# Fitting a minibinder to a DUF3870 protein

A phenylalanine juts from a strand of the target, a DUF3870 domain-containing protein from Bacillales. A 63-residue minibinder lays two helices over this ring and the surrounding sheet.

Target sequence: MNQEKQNDQVLVAGFAQLPKGTPVFELQKVIGCVLVVDTQTHIIEKATFTFIQAITNEFLATIVEGRSIMDDLEVITKDMEKKLLIPPQKATIQSFVSARNRYLEER

Starting binder: HRELTQAEINGVARRALELMLEEAIEKGYMDPETGGFYPEYREAVLDIFQNYAAQLIEEVARQ

Backbone model:
């Protein structure tokens, strides 16, 4: 439906500080999360994170894309906890929650 | 406007983060020695990041 797809998407962004004392913190300090969300379905259409390595950002996108920013928070965060076996796991989750909170405020 | 590729979105996110950090440091929102944001400015820093990300997406989509 052409009408339903036009102007139905918003971009939201969030961030979190990386934990001090990790190699990742010494390289970038902060991780960001950017989501493109369909406002009628609340489905995350595209997602990325600001890690230096593209493979990390792309893997995270596979966890988040296709899921509802409204209804699937717990599923998304549990998948990150299970699949993201890296020191900045919590910061990554926090950056997503930050972006989600922004979406909730701007509805 | 056209949809952006995943690579373009990745680039926008990284650039928006860089611009946010530069502005937050310049405005005194972030202690550069600790890497932490002063608590009272956290919402302002989030607004800066969001605004740069949105602006950059629009610029890339018009190319």
């Amino acid at each position: 439906m052409n009408q339903e797809k036009q102007n139905d998407q918003v971009l939201v962004a969030g961030f979190a500080q990386l934990p001090k004392g990790t190699p990742v913190f010494e390289l970038q300090k902060v991780i960001g999360c950017v989501l493109v969300v369909d406002t009628q379905t609340h489905i995350i259409e595209k997602a990325t994170f600001t890690f230096i390595q593209a493979i990390t950002n792309e893997f995270l996108a596979t966890i988040v894309e296709g899921r509802s920013i409204m209804d699937d928070l717990e599923v998304i965060t549990k998948d990150m906890e299970k699949k993201l076996l890296i020191p900045p796991q919590k910061a990554t989750i926090q950056s997503f929650v930050s972006a989600r909170n922004r979406y909730l405020e701007e509805r | 406007h056209r949809e952006l590729t995943q690579a373009e979105i990745n680039g926008v996110a990284r650039r928006a983060l860089e611009l946010m950090l530069e502005e937050a440091i310049e405005k005194g929102y972030m202690d550069p020695e600790t890497g932490g944001f002063y608590p009272e400015y956290r919402e302002a820093v989030l607004d800066i990041f969001q605004n740069y990300a949105a602006q950059l997406i629009e610029e890339v989509a018009r190319q």

All structures here are modelled, and their estimated effects on binding have not been tested experimentally. Each mutant is built on and compared with the reference, the best design so far, and its changes carry forward only if it becomes the new reference.

## Where the helices meet the sheet

Do p.Glu3Tyr and p.Phe49Ile together disrupt the binder's association with the target?

Prediction: Yes, association is disrupted. In the reference, binder Glu3 only grazes target Lys46, while Phe49 covers target Ala13, Gly14, Gly32 and Val34. The mutant cannot be placed reliably. Isoleucine may cover this glycine-rich floor less well than a flat ring, but neither change is tested alone.

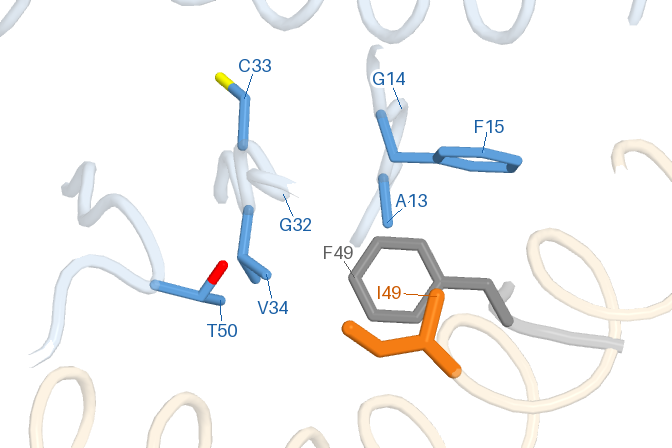
Binder change p.Phe49Ile, old side chain gray and new orange, with target Ala13, Gly14, Gly32 and Val34 in blue. Only one of the repeated predictions is pictured each time, with dashes for its possible hydrogen bonds; only those that persist from model to model count as bonds in the text.

In which direction does p.Ala13Leu shift affinity?

Prediction: Sharply downward. Binder Ala13 sits against target Val34. With leucine, no dependable pose emerges, possibly because there is room for little more than a methyl group.

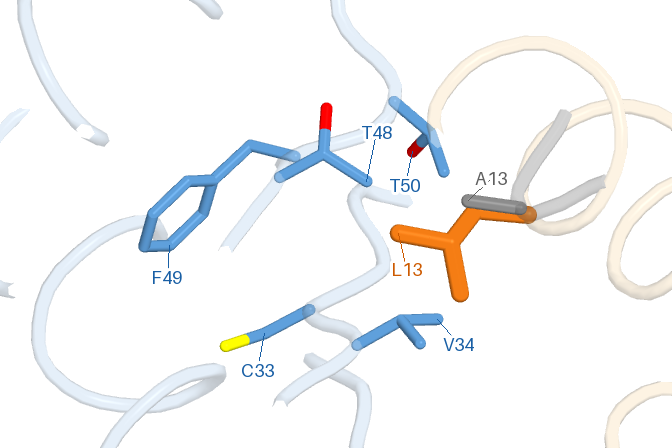
p.Ala13Leu overlaid on the reference pose, near target Val34 and Thr48.

Does the mutant with p.Asn10Gly and p.Leu46Phe bind less well than the reference?

Prediction: Yes, less well. Binder Asn10 hydrogen-bonds to target Thr48, and Leu46 rests on target Gly14 and Phe15. Glycine removes the bonding side chain and may loosen the helix, but the mutant's placement is uncertain and either change could be responsible.

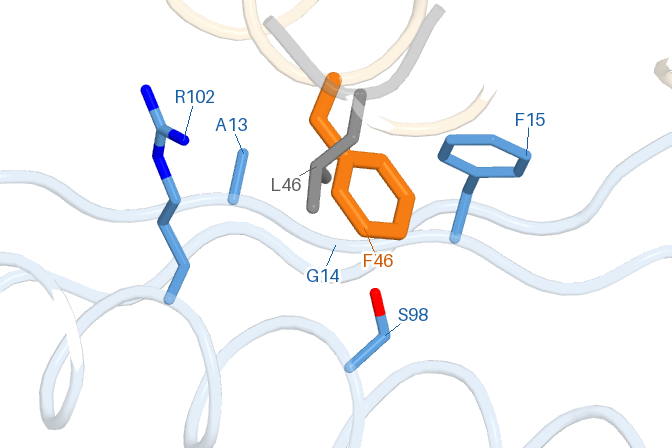
p.Leu46Phe beside target Gly14, Phe15 and Arg102.

Do p.Ala13Leu and p.Leu46Met leave the target more firmly bound?

Prediction: No, far less firmly. No reliable pose shows what becomes of the contacts with target Val34, Gly14 and Phe15. Leucine at binder position 13 is very costly alone, so this says little about methionine.

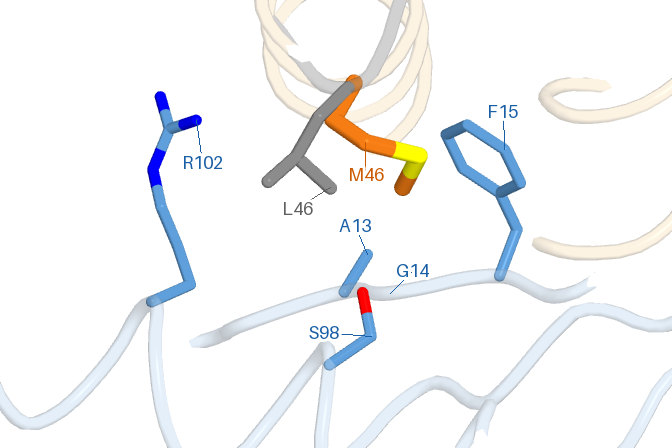
p.Leu46Met overlaid on the reference pose, near target Gly14 and Phe15.

Does the mutant with p.Ile9Asn and p.Leu17Tyr lose affinity?

Prediction: Yes, a great deal. Binder Ile9 lies against target Lys46 and Thr48, and Leu17 against target Val30 and Thr50. The new contacts are unresolved; added polarity at the first site or bulk at the second could spoil the packing.

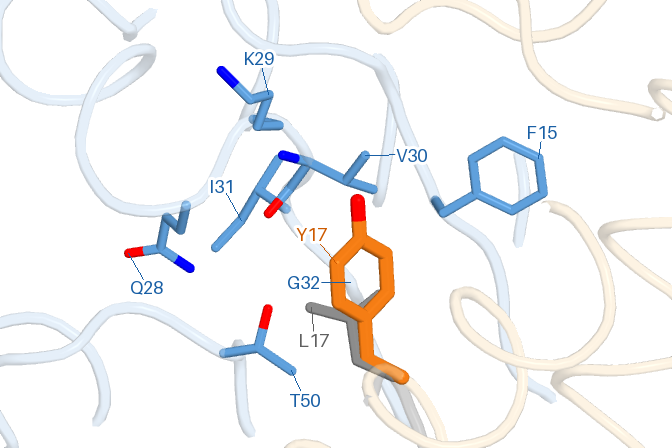
p.Leu17Tyr overlaid on the reference pose, near target Val30 and Thr50.

Does p.Ile9Phe disrupt association?

Prediction: No, association is strongly promoted, and this mutant becomes the reference. The ring keeps isoleucine's contacts with target Lys46 and Thr48 and adds Val34, Val36 and Ala47, probably burying more nonpolar surface. Binder Asn10 gains a hydrogen bond to the backbone of target Phe49 and contact with target Asn57. Binder Gln50 gains packing against target Ala13 but loses its bond to the backbone of target Leu11.

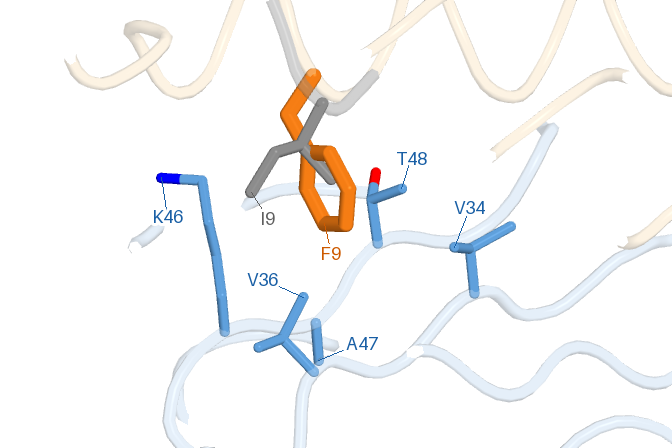
p.Ile9Phe among target Val34, Val36, Lys46, Ala47 and Thr48.

## The middle of the second helix

Which way does p.Gln50Trp move affinity?

Prediction: Steeply downward. Binder Gln50 touches target Val12 and Ala13 and hydrogen-bonds to the latter's backbone. Tryptophan yields no trustworthy pose; its bulky ring probably cannot reproduce that close polar fit.

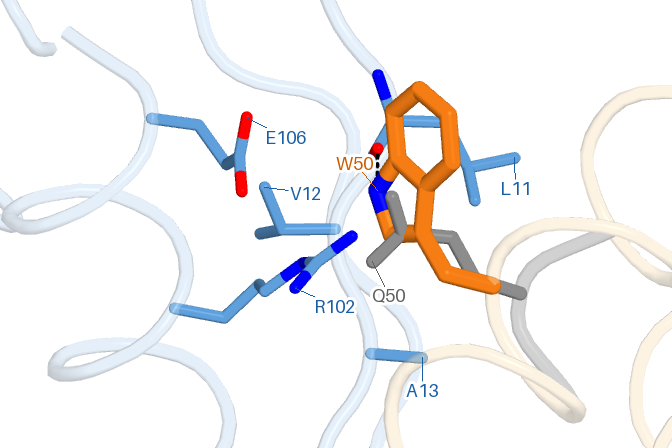
p.Gln50Trp beside target Val12, Ala13 and Arg102.

Does the mutant with p.Pro32Asp and p.Leu46Val bind less well?

Prediction: No, it binds better and becomes the reference. Binder loop position 32 makes no lasting target contact before or after. Val46 keeps leucine's contacts with target Phe15 and Arg102 but leaves Gly14, while binder Ala53 now meets target Val34. A smaller side chain may let the helix settle, although neither change can take sole credit.

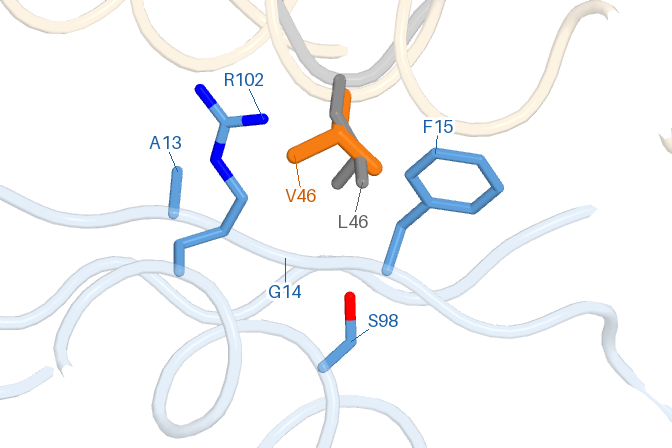
p.Leu46Val beside target Gly14, Phe15 and Arg102.

## The flanks of the site

Does p.Arg14Ile leave the target more firmly bound?

Prediction: No, much less firmly. Binder Arg14 lies along target loop residues Thr50 and Ile52. Isoleucine reaches only Thr50, suggesting that arginine's length or polar tip matters.

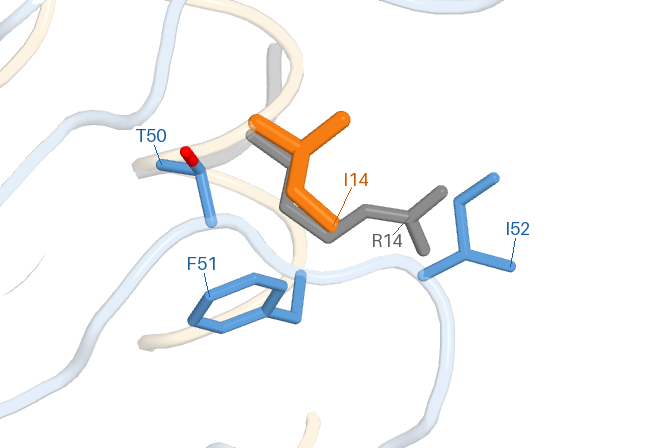
p.Arg14Ile beside target Thr50, Phe51 and Ile52.

Does the p.Phe37Tyr mutant lose affinity?

Prediction: No, affinity is roughly preserved, and the reference stays. This binder loop residue keeps target Phe15 but loses Val30, with no evident benefit from the added hydroxyl.

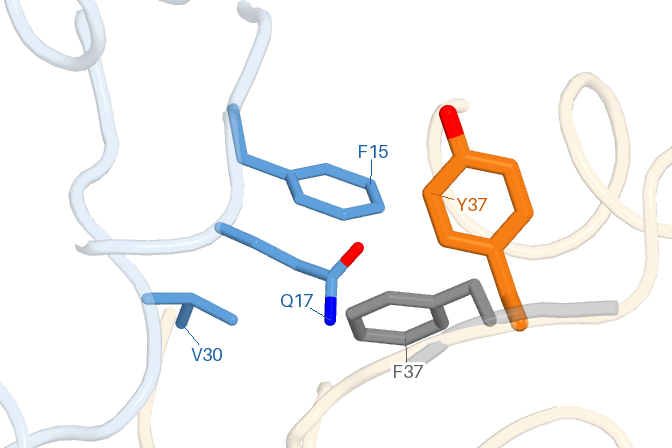
p.Phe37Tyr near target Phe15, Gln17 and Val30.

Do p.Asn10Ser and p.Val46Trp disrupt association?

Prediction: Yes, association is disrupted. Serine keeps the hydrogen bond to target Thr48 but loses asparagine's links to target Phe49 and Asn57. Tryptophan retains target Phe15 and Arg102 and adds a hydrogen bond to Ser98, yet binder Ala53 leaves target Val34. The losses may outweigh the new bond, though the two changes cannot be separated.

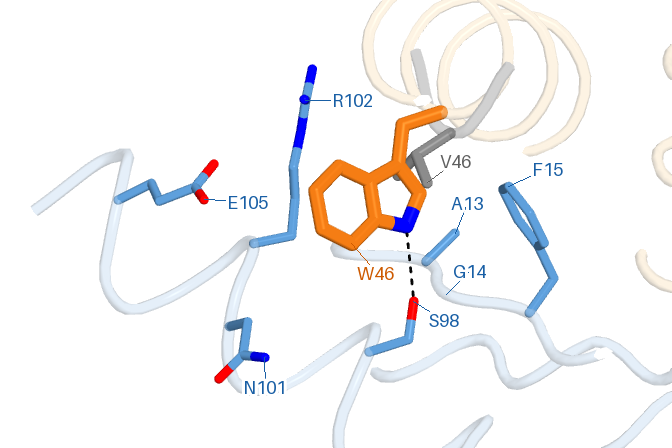
p.Val46Trp near target Phe15, Ser98 and Arg102.

In which direction does p.Arg14Phe shift affinity?

Prediction: Far downward. Like arginine, the ring touches target Thr50 and Ile52, but binder Asn10 loses target Phe49 and Asn57. Since both hydrophobic replacements fare badly, arginine's charge or flexibility may count for more than reach alone.

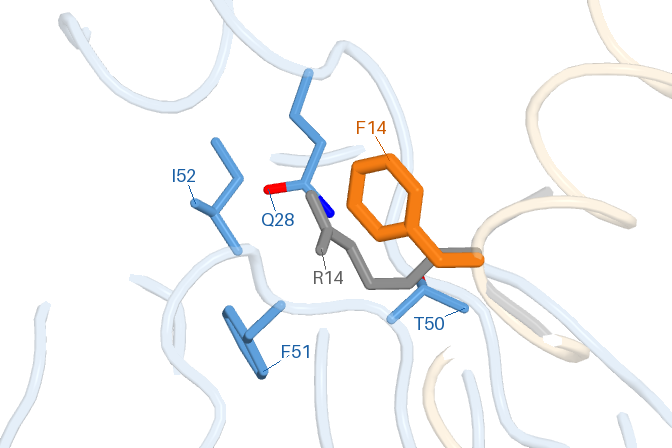
p.Arg14Phe near target Thr50 and Ile52.

Does the p.Asp47Tyr mutant bind less well?

Prediction: Yes, far less well. Binder Asp47 forms a salt bridge with target Arg102, which tyrosine merely brushes. Losing that pair apparently outweighs both relief from the like charge of target Glu106 and a new contact between binder Gln50 and target Leu11.

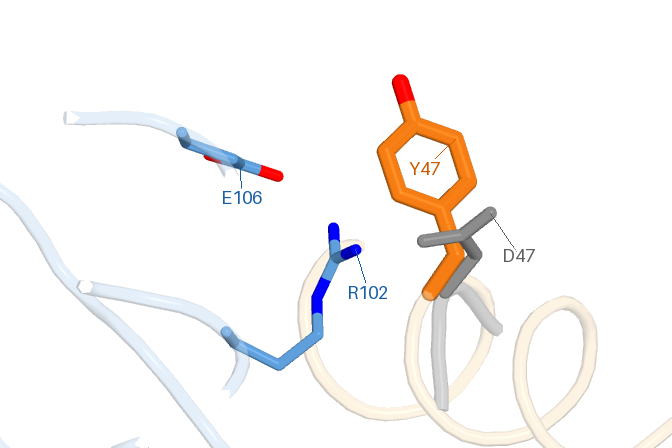
p.Asp47Tyr with target Arg102 and Glu106.

## The strands around target Leu11 and Val36

Do p.His1Gly and p.Phe9Gln leave the target more firmly bound?

Prediction: No, far less firmly. Binder His1 hardly meets target Asn2, whereas Phe9 spans the patch from target Val36 to Thr48. The mutant has no reliable placement. Losing the ring is the likelier cause, though it is not isolated.

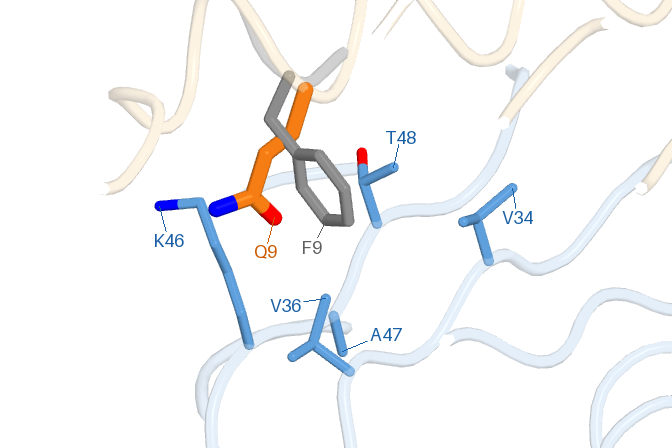
p.Phe9Gln overlaid on the reference pose, near target Val34, Val36 and Lys46.

Does the p.Ala54Tyr mutant lose affinity?

Prediction: No, affinity is about the same, and the reference is kept. Both side chains only skim target Leu11, so the ring probably finds little to bury.

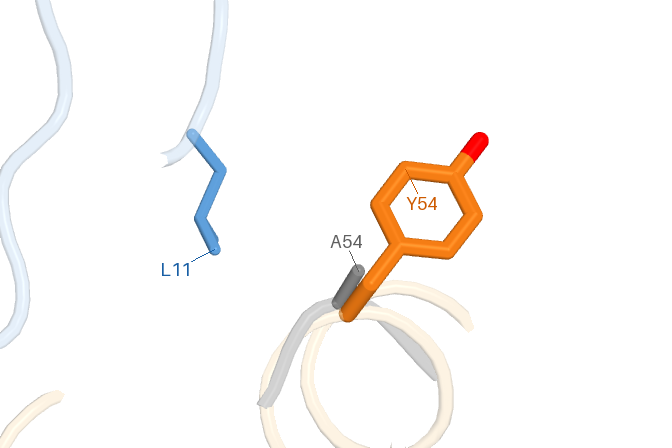
p.Ala54Tyr near target Leu11.

Do p.Gln50Glu and p.Ile57Tyr disrupt association?

Prediction: No, association is promoted, and both changes are kept. Glutamate, similar in shape to glutamine, preserves the packing against target Val12 and Ala13 and the backbone hydrogen bond. It adds a salt bridge to target Arg102, despite the nearby negative Glu106. Binder Tyr57 keeps target Leu11 and also reaches Val36. Either gain could offset binder Asn10 losing target Phe49 and Asn57.

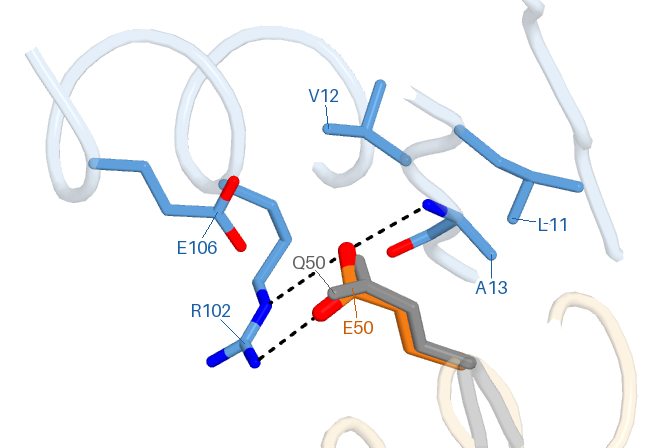
p.Gln50Glu with target Val12, Ala13, Arg102 and Glu106.

## The whole interface

The best design overall carries p.Ile9Phe, p.Pro32Asp, p.Leu46Val, p.Gln50Glu and p.Ile57Tyr, and is predicted to bind far better than the starting binder.

Final binder: HRELTQAEFNGVARRALELMLEEAIEKGYMDDETGGFYPEYREAVVDIFENYAAQLYEEVARQ

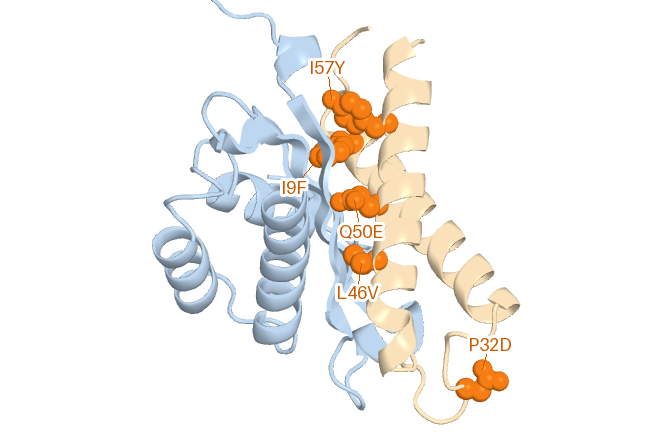
The final complex, target pale blue and binder pale orange, with side chains that differ from the start as orange spheres.

The predictions favor nonpolar cover over the target's sheet, above all a phenylalanine at binder position 9 beside target Val34 and Val36. They also favor a small Ala13, a long, charged Arg14 and an acidic Asp47 on the binder, the last paired with target Arg102. With less certainty, because the evidence comes from paired changes, they favor binder Asn10 for hydrogen bonding, Leu17 and a compact Val46 for packing, rings at 49 and 57, and glutamate at 50.

They argue against bulky side chains at binder positions 13 and 50, hydrophobic replacements at 14, losing the charge at 47 and, more tentatively, polar side chains at 9.